The target is cytochrome c6 from Bryopsis maxima: GGDLEIGADVFTGNCAACHAGGANSVEPLKTLNKEDVTKYLDGGLSIEAITSQVRNGKGAMPAWSDRLDDEEIDGVVAYVFKNINEGW

The starting antibody Fv, numbered sequentially along each chain, is: VH: QVQLVQSGAEVKKPGSSVKVSCKASGGTDDRYYISWVRQAPGQGLEYLGYISMKYGIKRYNQKFKGRVTITADKSTSTAYMELSSLRSEDTAVYYCARDDIGIYGTTYGAYWGQGTMVTVSS VL: DVVMTQSPLSLPVTLGQPASISCRSSQSLLLFPGNTELYWFQQRPGQSPRRLIYKVSNRDSGVPDRFSGSGSGTDFTLKISRVEAEDVGVYYCMQGVKIPLTFGQGTKLEIK

The predicted pose of the binder on its target:
């Protein structure tokens, strides 16, 4: 799994512009809360599905594999997964 | 406030290596990246790669894969760039630059070092 | 790699007159809504680059308001409303969307 300290820093520097506090400023009804992720993420709530969406992007969300190293991606996926399950 | 101070100029022979240092000071945050950029005489700017100062995570321009090594010493806030198998084409000023990570995202090239001239001559 | 193309490469300007530098990218620099990763740097003779503008139009601290940036997608412009002697140097655009970060060729601004 990814390093949560790395993940928190990556989230702040890259993801929080749209996803601060687990929100979604682009599609406000499709938040990163557990219910919304379970409902709307292709592949459901899993590390693999979150990783795929972060790496490849979707719609207005960029493909982060173009900018972030694999260790950074693994970290932020772990961070997001933890916060989805435990609350933002 | 934030300052990047680089090591002094170097004259090297083809086939050797050079290691340039970049010491960061003046900030209050260890969450930043140091990027390396070079400029051959009379030419433009060419990106070499970056390192996360907090975590040591690095990514290189694939053009230089195998010849460039970027490292960091967090205890001294110093980043290093080593270029091996030097050629005359590597003659350039080598710059470090600090990329800031803020609450509203990352911005590139916020602060620059003074540059380190590396001359490769036979 | 994203290719950045500047024009003109040489820009002689009369002191006090406006200057305009164009930068085009081979692909969109829109990272996500509200974030376009286009940067402008100034390099005065014998000095390190200095960031002027980040994310299209945001001036860095200490950059005079005669400098402004605009554009979207693949087409961007840096403008200097009234050129001063201290503005002599080379100006570079840079994209921040993909690693490796890439720069335009540079535009050399000179006073005629």
């Amino acid at each position: 799994g990814g390093d949560l300290e790395i993940g928190a820093d990556v989230f702040t520097g890259n993801c929080a512009a749209c996803h601060a506090g687990g929100a979604n400023s682009v599609e406000p009804l499709k938040t990163l809360n557990k219910e919304d992720v379970t409902k709307y993420l292709d592949g459901g709530l899993s590390i693999e599905a979150i990783t795929s969406q972060v790496r490849n992007g979707k719609g207005a969300m960029p493909a982060w594999s173009d900018r972030l190293d694999d260790e950074e991606i693994d970290g932020v996926v772990a961070y997001v997964f933890k916060n989805i399950n435990e609350g933002w | 406030q934030v300052q990047l101070v680089q090591s002094g100029a170097e004259v090297k022979k083809p086939g050797s290596s050079v290691k340039v240092s970049c010491k960061a000071s003046g900030g209050t945050d260890d969450r930043y990246y140091i990027s390396w950029v070079r400029q051959a005489p009379g030419q433009g700017l060419e990106y070499l790669g970056y390192i996360s100062m907090k975590y040591g995570i690095k990514r290189y321009n694939q053009k230089f894969k195998g010849r460039v090594t970027i490292t960091a010493d967090k205890s001294t806030s110093t980043a290093y760039m080593e270029l091996s198998s030097l050629r005359s084409e590597d003659t350039a000023v080598y710059y470090c630059a600090r990329d800031d990570i803020g609450i509203y995202g990352t911005t590139y090239g916020a602060y620059w070092g003074q540059g380190t001239m590396v001359t490769v001559s036979s | 790699d994203v290719v950045m193309t500047q024009s003109p490469l040489s820009l002689p300007v009369t002191l006090g007159q406006p200057a305009s530098i164009s930068c085009r990218s081979s692909q969109s620099l829109l990272l996500f809504p509200g974030n376009t990763e286009l940067y402008w740097f100034q390099q005065r003779p014998g000095q390190s680059p200095r960031r002027l503008i980040y994310k299209v139009s945001n001036r860095d601290s200490g950059v005079p308001d005669r400098f402004s940036g605009s554009g979207s997608g693949t087409d961007f412009t840096l403008k200097i409303s009234r050129v001063e002697a201290e503005d002599v140097g080379v100006y570079y655009c840079m994209q921040g969307v993909k690693i490796p970060l890439t720069f335009g060729q540079g535009t050399k601004l000179e006073i005629k």

All structures and binding effects described here are computed, and only experiments could confirm them.

The first variant carries light-chain Pro33Ile, in CDR-L1. The starting design cannot be placed reliably on the target, so the proline's partners are unknown. The mutation leaves the antibody a weaker predicted binder, with a placement that is still uncertain. Proline's rigid ring may help shape the loop, but no contacts support that inference. The starting design remains the parent.

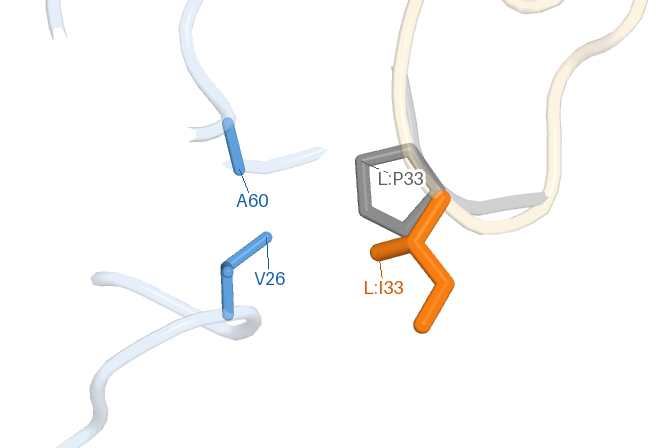
Light-chain Pro33Ile with target Val26 and Ala60, showing the old side chain in gray, the new one in orange and target residues in blue. Dashes in these pictures mark polar contacts in a single prediction; some don't hold up in repeat predictions, and the text doesn't count them.

Heavy-chain Arg59Thr replaces a long, positive CDR-H2 side chain, whose contacts are likewise unknown, with a short, neutral one. Introducing it decreases predicted affinity, and the arginine is kept. This variant has no dependable binding geometry either, so lost reach or charge is only a possible explanation.

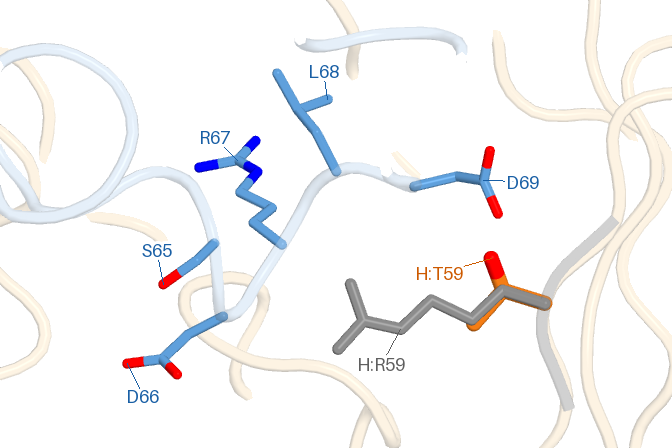
Heavy-chain Arg59Thr with the target segment from Ser65 to Asp69.

Light-chain Val97Lys puts a flexible, positive side chain in CDR-L3, in place of a valine with no assignable partners. With this mutation, affinity is expected to increase, and the variant becomes the parent. The complex can now be modelled with some confidence, although the lysine only grazes target Arg67. Such a marginal contact between like charges does not explain the gain.

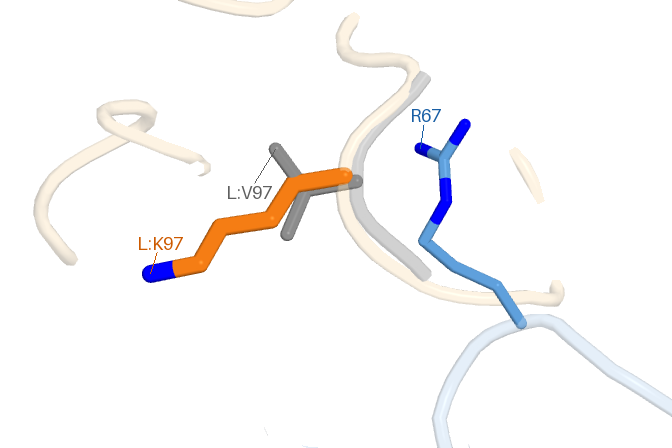
Light-chain Val97Lys with target Arg67.

Light-chain Leu31Asp alters a CDR-L1 leucine that rests against target Pro62 and Arg67. In the prediction, it renders the antibody far less sticky toward the target, and it is dropped. The complex no longer has a reliable arrangement. An acid might seem a good partner for arginine, but the proline ring and the arginine's hydrocarbon stem probably need a nonpolar neighbour, and stripping water from a carboxylate is costly.

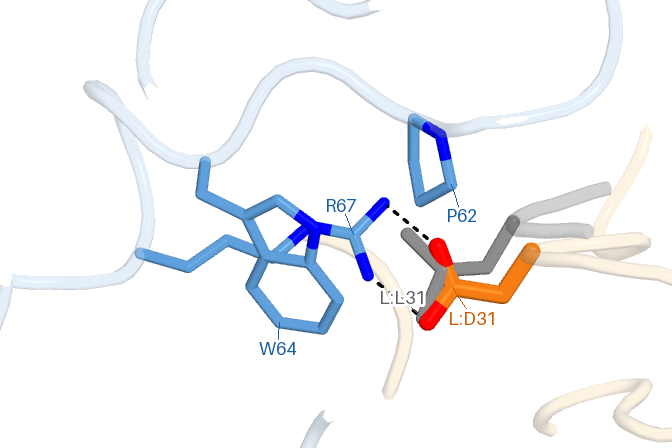
Light-chain Leu31Asp with target Pro62, Trp64 and Arg67.

Light-chain Gly96Tyr adds an aromatic ring to a CDR-L3 position whose backbone hydrogen-bonds to target Arg67. If it is made, binding is predicted to be slightly better. The tyrosine keeps that bond and also lies against Arg67. Elsewhere, light-chain Glu37 gains a salt bridge to the same arginine, and light-chain Leu31 meets target Trp64. A closer fit around the arginine may account for the small gain, and the mutation is carried forward.

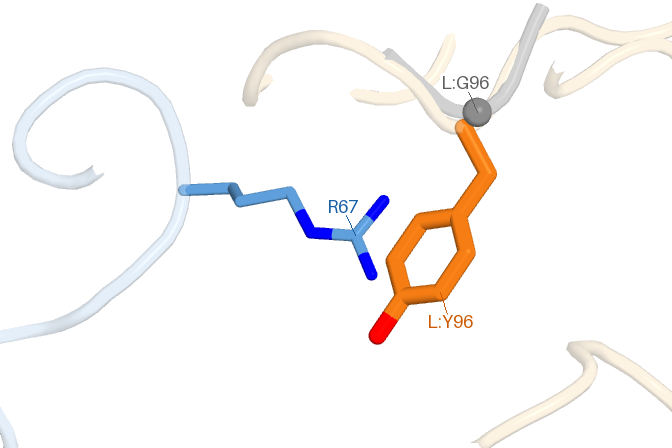
Light-chain Gly96Tyr with target Arg67.

Heavy-chain Thr106Ser removes a methyl group in CDR-H3, where the threonine hydrogen-bonds to the backbone of target Gly13 through both its own backbone and its side chain. The mutation leaves the antibody a stronger predicted binder and joins the parent. Yet the serine has no persistent contact with the target. Removing the branch might let the loop settle more comfortably, but the contacts themselves offer no explanation.

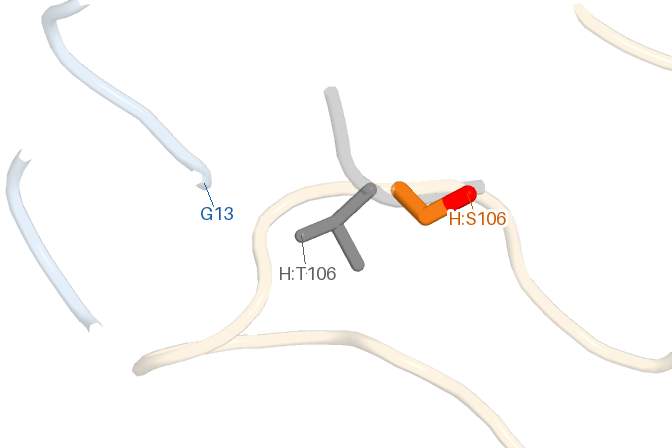
Heavy-chain Thr106Ser with target Gly13.

Light-chain Phe32Val shrinks a CDR-L1 side chain that lies across target Ala17, Cys18 and Pro62. Introducing it lowers computed affinity, so the phenylalanine stays. Valine still touches Cys18 and Pro62 but misses Ala17. Heavy-chain Tyr104 picks up target Ala16, while heavy-chain Arg31 loses its salt bridge to target Asp9. The broad ring probably covers this nonpolar patch better than a small branched group can.

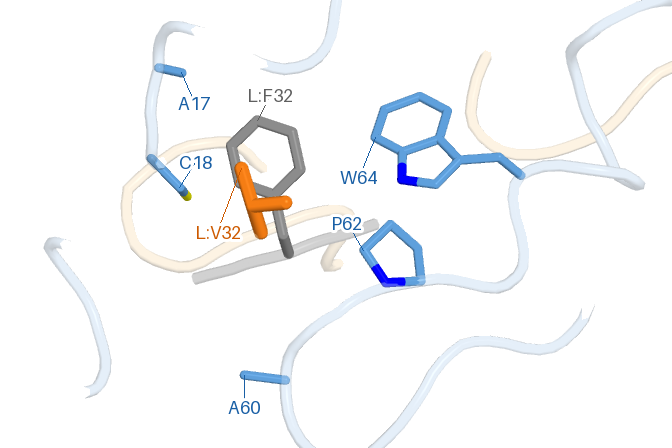
Light-chain Phe32Val with target Ala17, Cys18, Ala60, Pro62 and Trp64.

Heavy-chain Gly102Asn adds an amide side chain in CDR-H3, where the glycine backbone hydrogen-bonds to target Asn14. With this change, predicted affinity stays about where it was, and the parent is retained. The asparagine finds no lasting partner, and salt bridges disappear between heavy-chain Arg31 and target Asp9 and between light-chain Lys98 and target Asp66. In exchange, heavy-chain Tyr33 touches target Glu72, and heavy-chain Tyr50 and Ser106 bond to the target backbone at Arg67 and Gly13, respectively. The gains and losses appear to cancel.

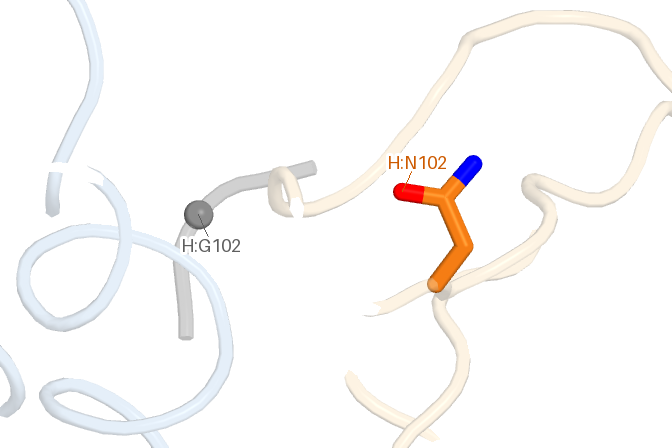
Heavy-chain Gly102Asn, with the parent superimposed on the variant's pose and no target residue near enough to draw.

Heavy-chain Tyr55Leu changes a CDR-H2 residue that sits against Glu5, Ile6 and Asp9 on a target helix, hydrogen-bonding to Asp9 and the Glu5 backbone. The mutation renders the modelled antibody far less sticky, and it is set aside. The variant cannot be positioned with confidence. Leucine is hydrophobic but offers neither a flat ring nor a hydroxyl, a combination that seems to suit this partly nonpolar, partly acidic surface.

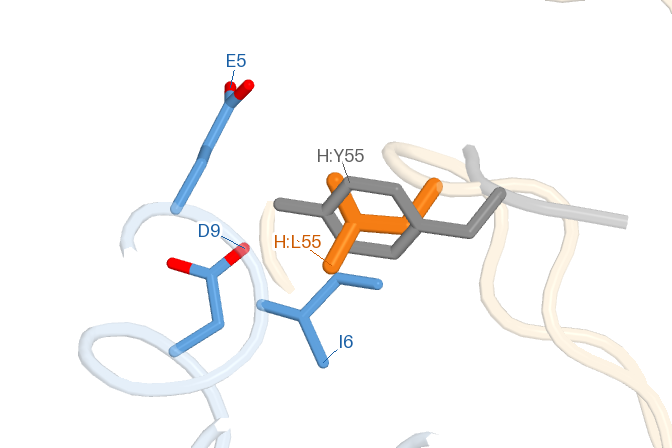
Heavy-chain Tyr55Leu with target Glu5, Ile6 and Asp9.

Heavy-chain Ile103Arg brings a positive charge into CDR-H3. The isoleucine nestles against target Asp9, Val10 and Glu72, and its backbone bonds to target Asn14 and Glu72. If the mutation is made, binding is expected to be comparable, so the parent stands. The arginine merely brushes target Thr12 and Ala16 and pairs with neither acid. Heavy-chain Tyr104 and Gly105 gain contacts with target Ala16 and Gly13, while heavy-chain Arg31 loses its bridge to Asp9, and heavy-chain Arg59 and light-chain Glu37 lose their bonds to target Arg67. The interface apparently absorbs the change by rearranging.

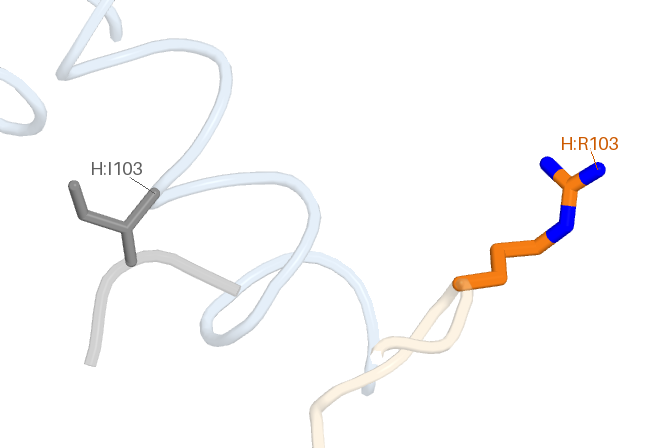
Heavy-chain Ile103Arg, with the parent overlaid on the variant's pose and no target residue within drawing range.

Light-chain Lys97Val restores the original CDR-L3 residue, replacing a lysine that only skims target Asp66 and Arg67. It leaves the antibody an about equally good predicted binder, and the parent keeps its lysine. Valine touches the same pair just as lightly. Heavy-chain Ile103 and Tyr104 gain contacts along target Val10 to Gly13, while heavy-chain Tyr55 and Arg59 lose some of theirs. Lysine's earlier advantage thus seems to depend on the surrounding sequence, which has since changed.

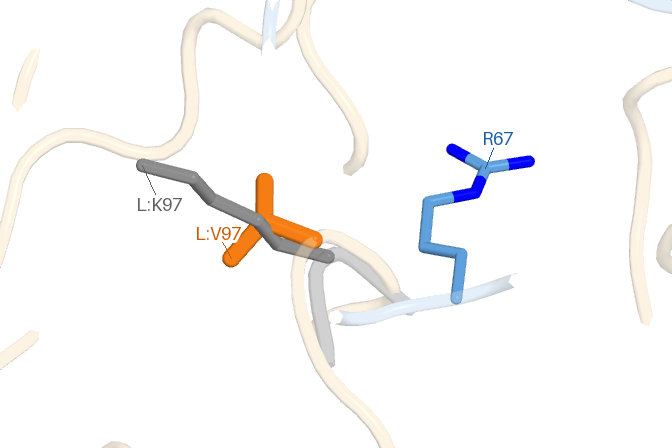
Light-chain Lys97Val with target Arg67.

Heavy-chain Arg31Asn neutralizes a CDR-H1 residue that forms a salt bridge with target Asp9. Introducing it decreases predicted affinity, and it is not adopted. Asparagine still touches Asp9 but cannot pair with its charge, and the bridge from light-chain Lys98 to target Asp66 also goes. New contacts from heavy-chain Ser106 to target Gly13 and from light-chain Phe32 to target Trp64 apparently fail to compensate. Weaker attraction to an acidic surface is a plausible cause, although other variants that retain the arginine lose its bridge at no net cost.

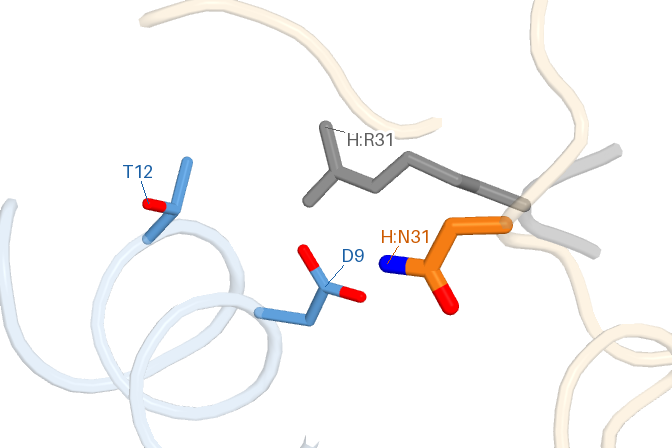
Heavy-chain Arg31Asn with target Asp9 and Thr12.

Heavy-chain Tyr55Met substitutes a flexible thioether for the CDR-H2 ring that contacts target Glu5, Ile6 and Asp9. In this event, affinity is predicted to fall sharply, and the tyrosine is kept. No trustworthy bound arrangement emerges. Methionine can adapt its shape more readily than leucine, so their shared result suggests that nonpolar bulk is insufficient here. Neither variant separates the value of the ring from that of the hydroxyl.

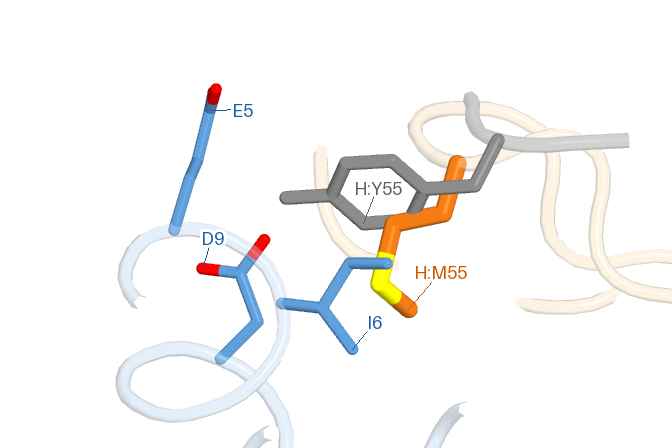
Heavy-chain Tyr55Met with target Glu5, Ile6 and Asp9.

Heavy-chain Ile101Ala trims a CDR-H3 residue that has no consistent contact with the target. The mutation renders the antibody stickier in the prediction and is carried forward. Alanine makes no regular contact either, so the cause is probably indirect. A smaller side chain may make it easier for the neighbouring loop residues to fit against the target.

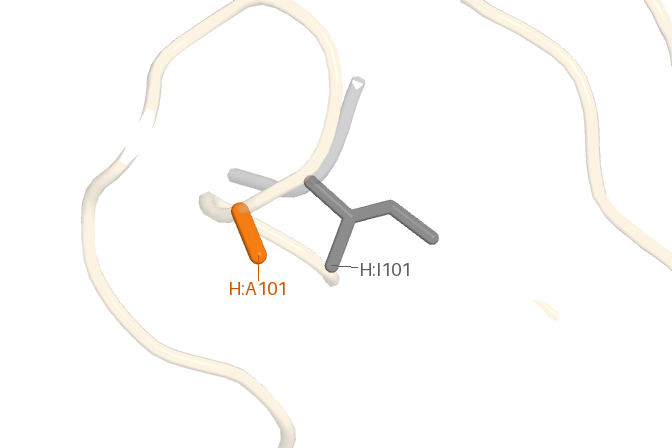
Heavy-chain Ile101Ala, with no target residue close enough to show.

The best design combines light-chain Gly96Tyr and Val97Lys with heavy-chain Ile101Ala and Thr106Ser. It is predicted to bind far better than the starting antibody, and its interface is modelled with moderate confidence.

Its sequence is: VH: QVQLVQSGAEVKKPGSSVKVSCKASGGTDDRYYISWVRQAPGQGLEYLGYISMKYGIKRYNQKFKGRVTITADKSTSTAYMELSSLRSEDTAVYYCARDDAGIYGSTYGAYWGQGTMVTVSS VL: DVVMTQSPLSLPVTLGQPASISCRSSQSLLLFPGNTELYWFQQRPGQSPRRLIYKVSNRDSGVPDRFSGSGSGTDFTLKISRVEAEDVGVYYCMQYKKIPLTFGQGTKLEIK

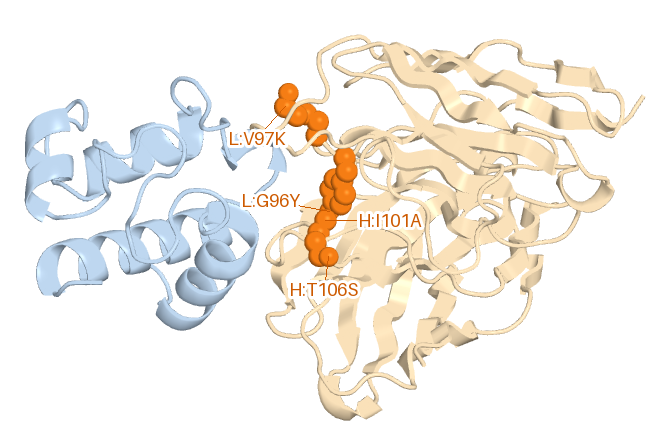
The whole final complex, with the target in pale blue, the antibody in pale orange and the side chains that differ from the start as orange spheres.

The predictions favor a binder that meets this target's acids with positive charges and hydrogen-bond donors while covering its nonpolar patches. On the target helix bearing Glu5, Ile6 and Asp9, the clearest preference is for tyrosine at heavy-chain position 55, supported by arginine at heavy-chain 31. Around target Pro62 and Trp64, they favor large hydrophobic side chains, namely light-chain Leu31 and Phe32, with Pro33 beside them against target Ala60.

The target stretch from Asp66 to Leu68 takes a more polar set of partners. Light-chain Tyr96 bonds through its backbone to Arg67 and is slightly preferred to glycine, while heavy-chain Arg59 reaches the Leu68 backbone and is preferred to threonine. Salt bridges from light-chain Glu37 to target Arg67, light-chain Lys98 to target Asp66 and heavy-chain Lys54 to target Glu5 also appear in the model, though no mutation tests them directly.

In CDR-H3, the predictions favor smaller residues at heavy-chain 101 and 106, where neither final side chain steadily touches the target, and they tolerate the changes tried at 102 and 103. They argue against an acid at light-chain 31, a small side chain at light-chain 32, loss of the positive charge at heavy-chain 31 and a purely nonpolar substitute for heavy-chain Tyr55.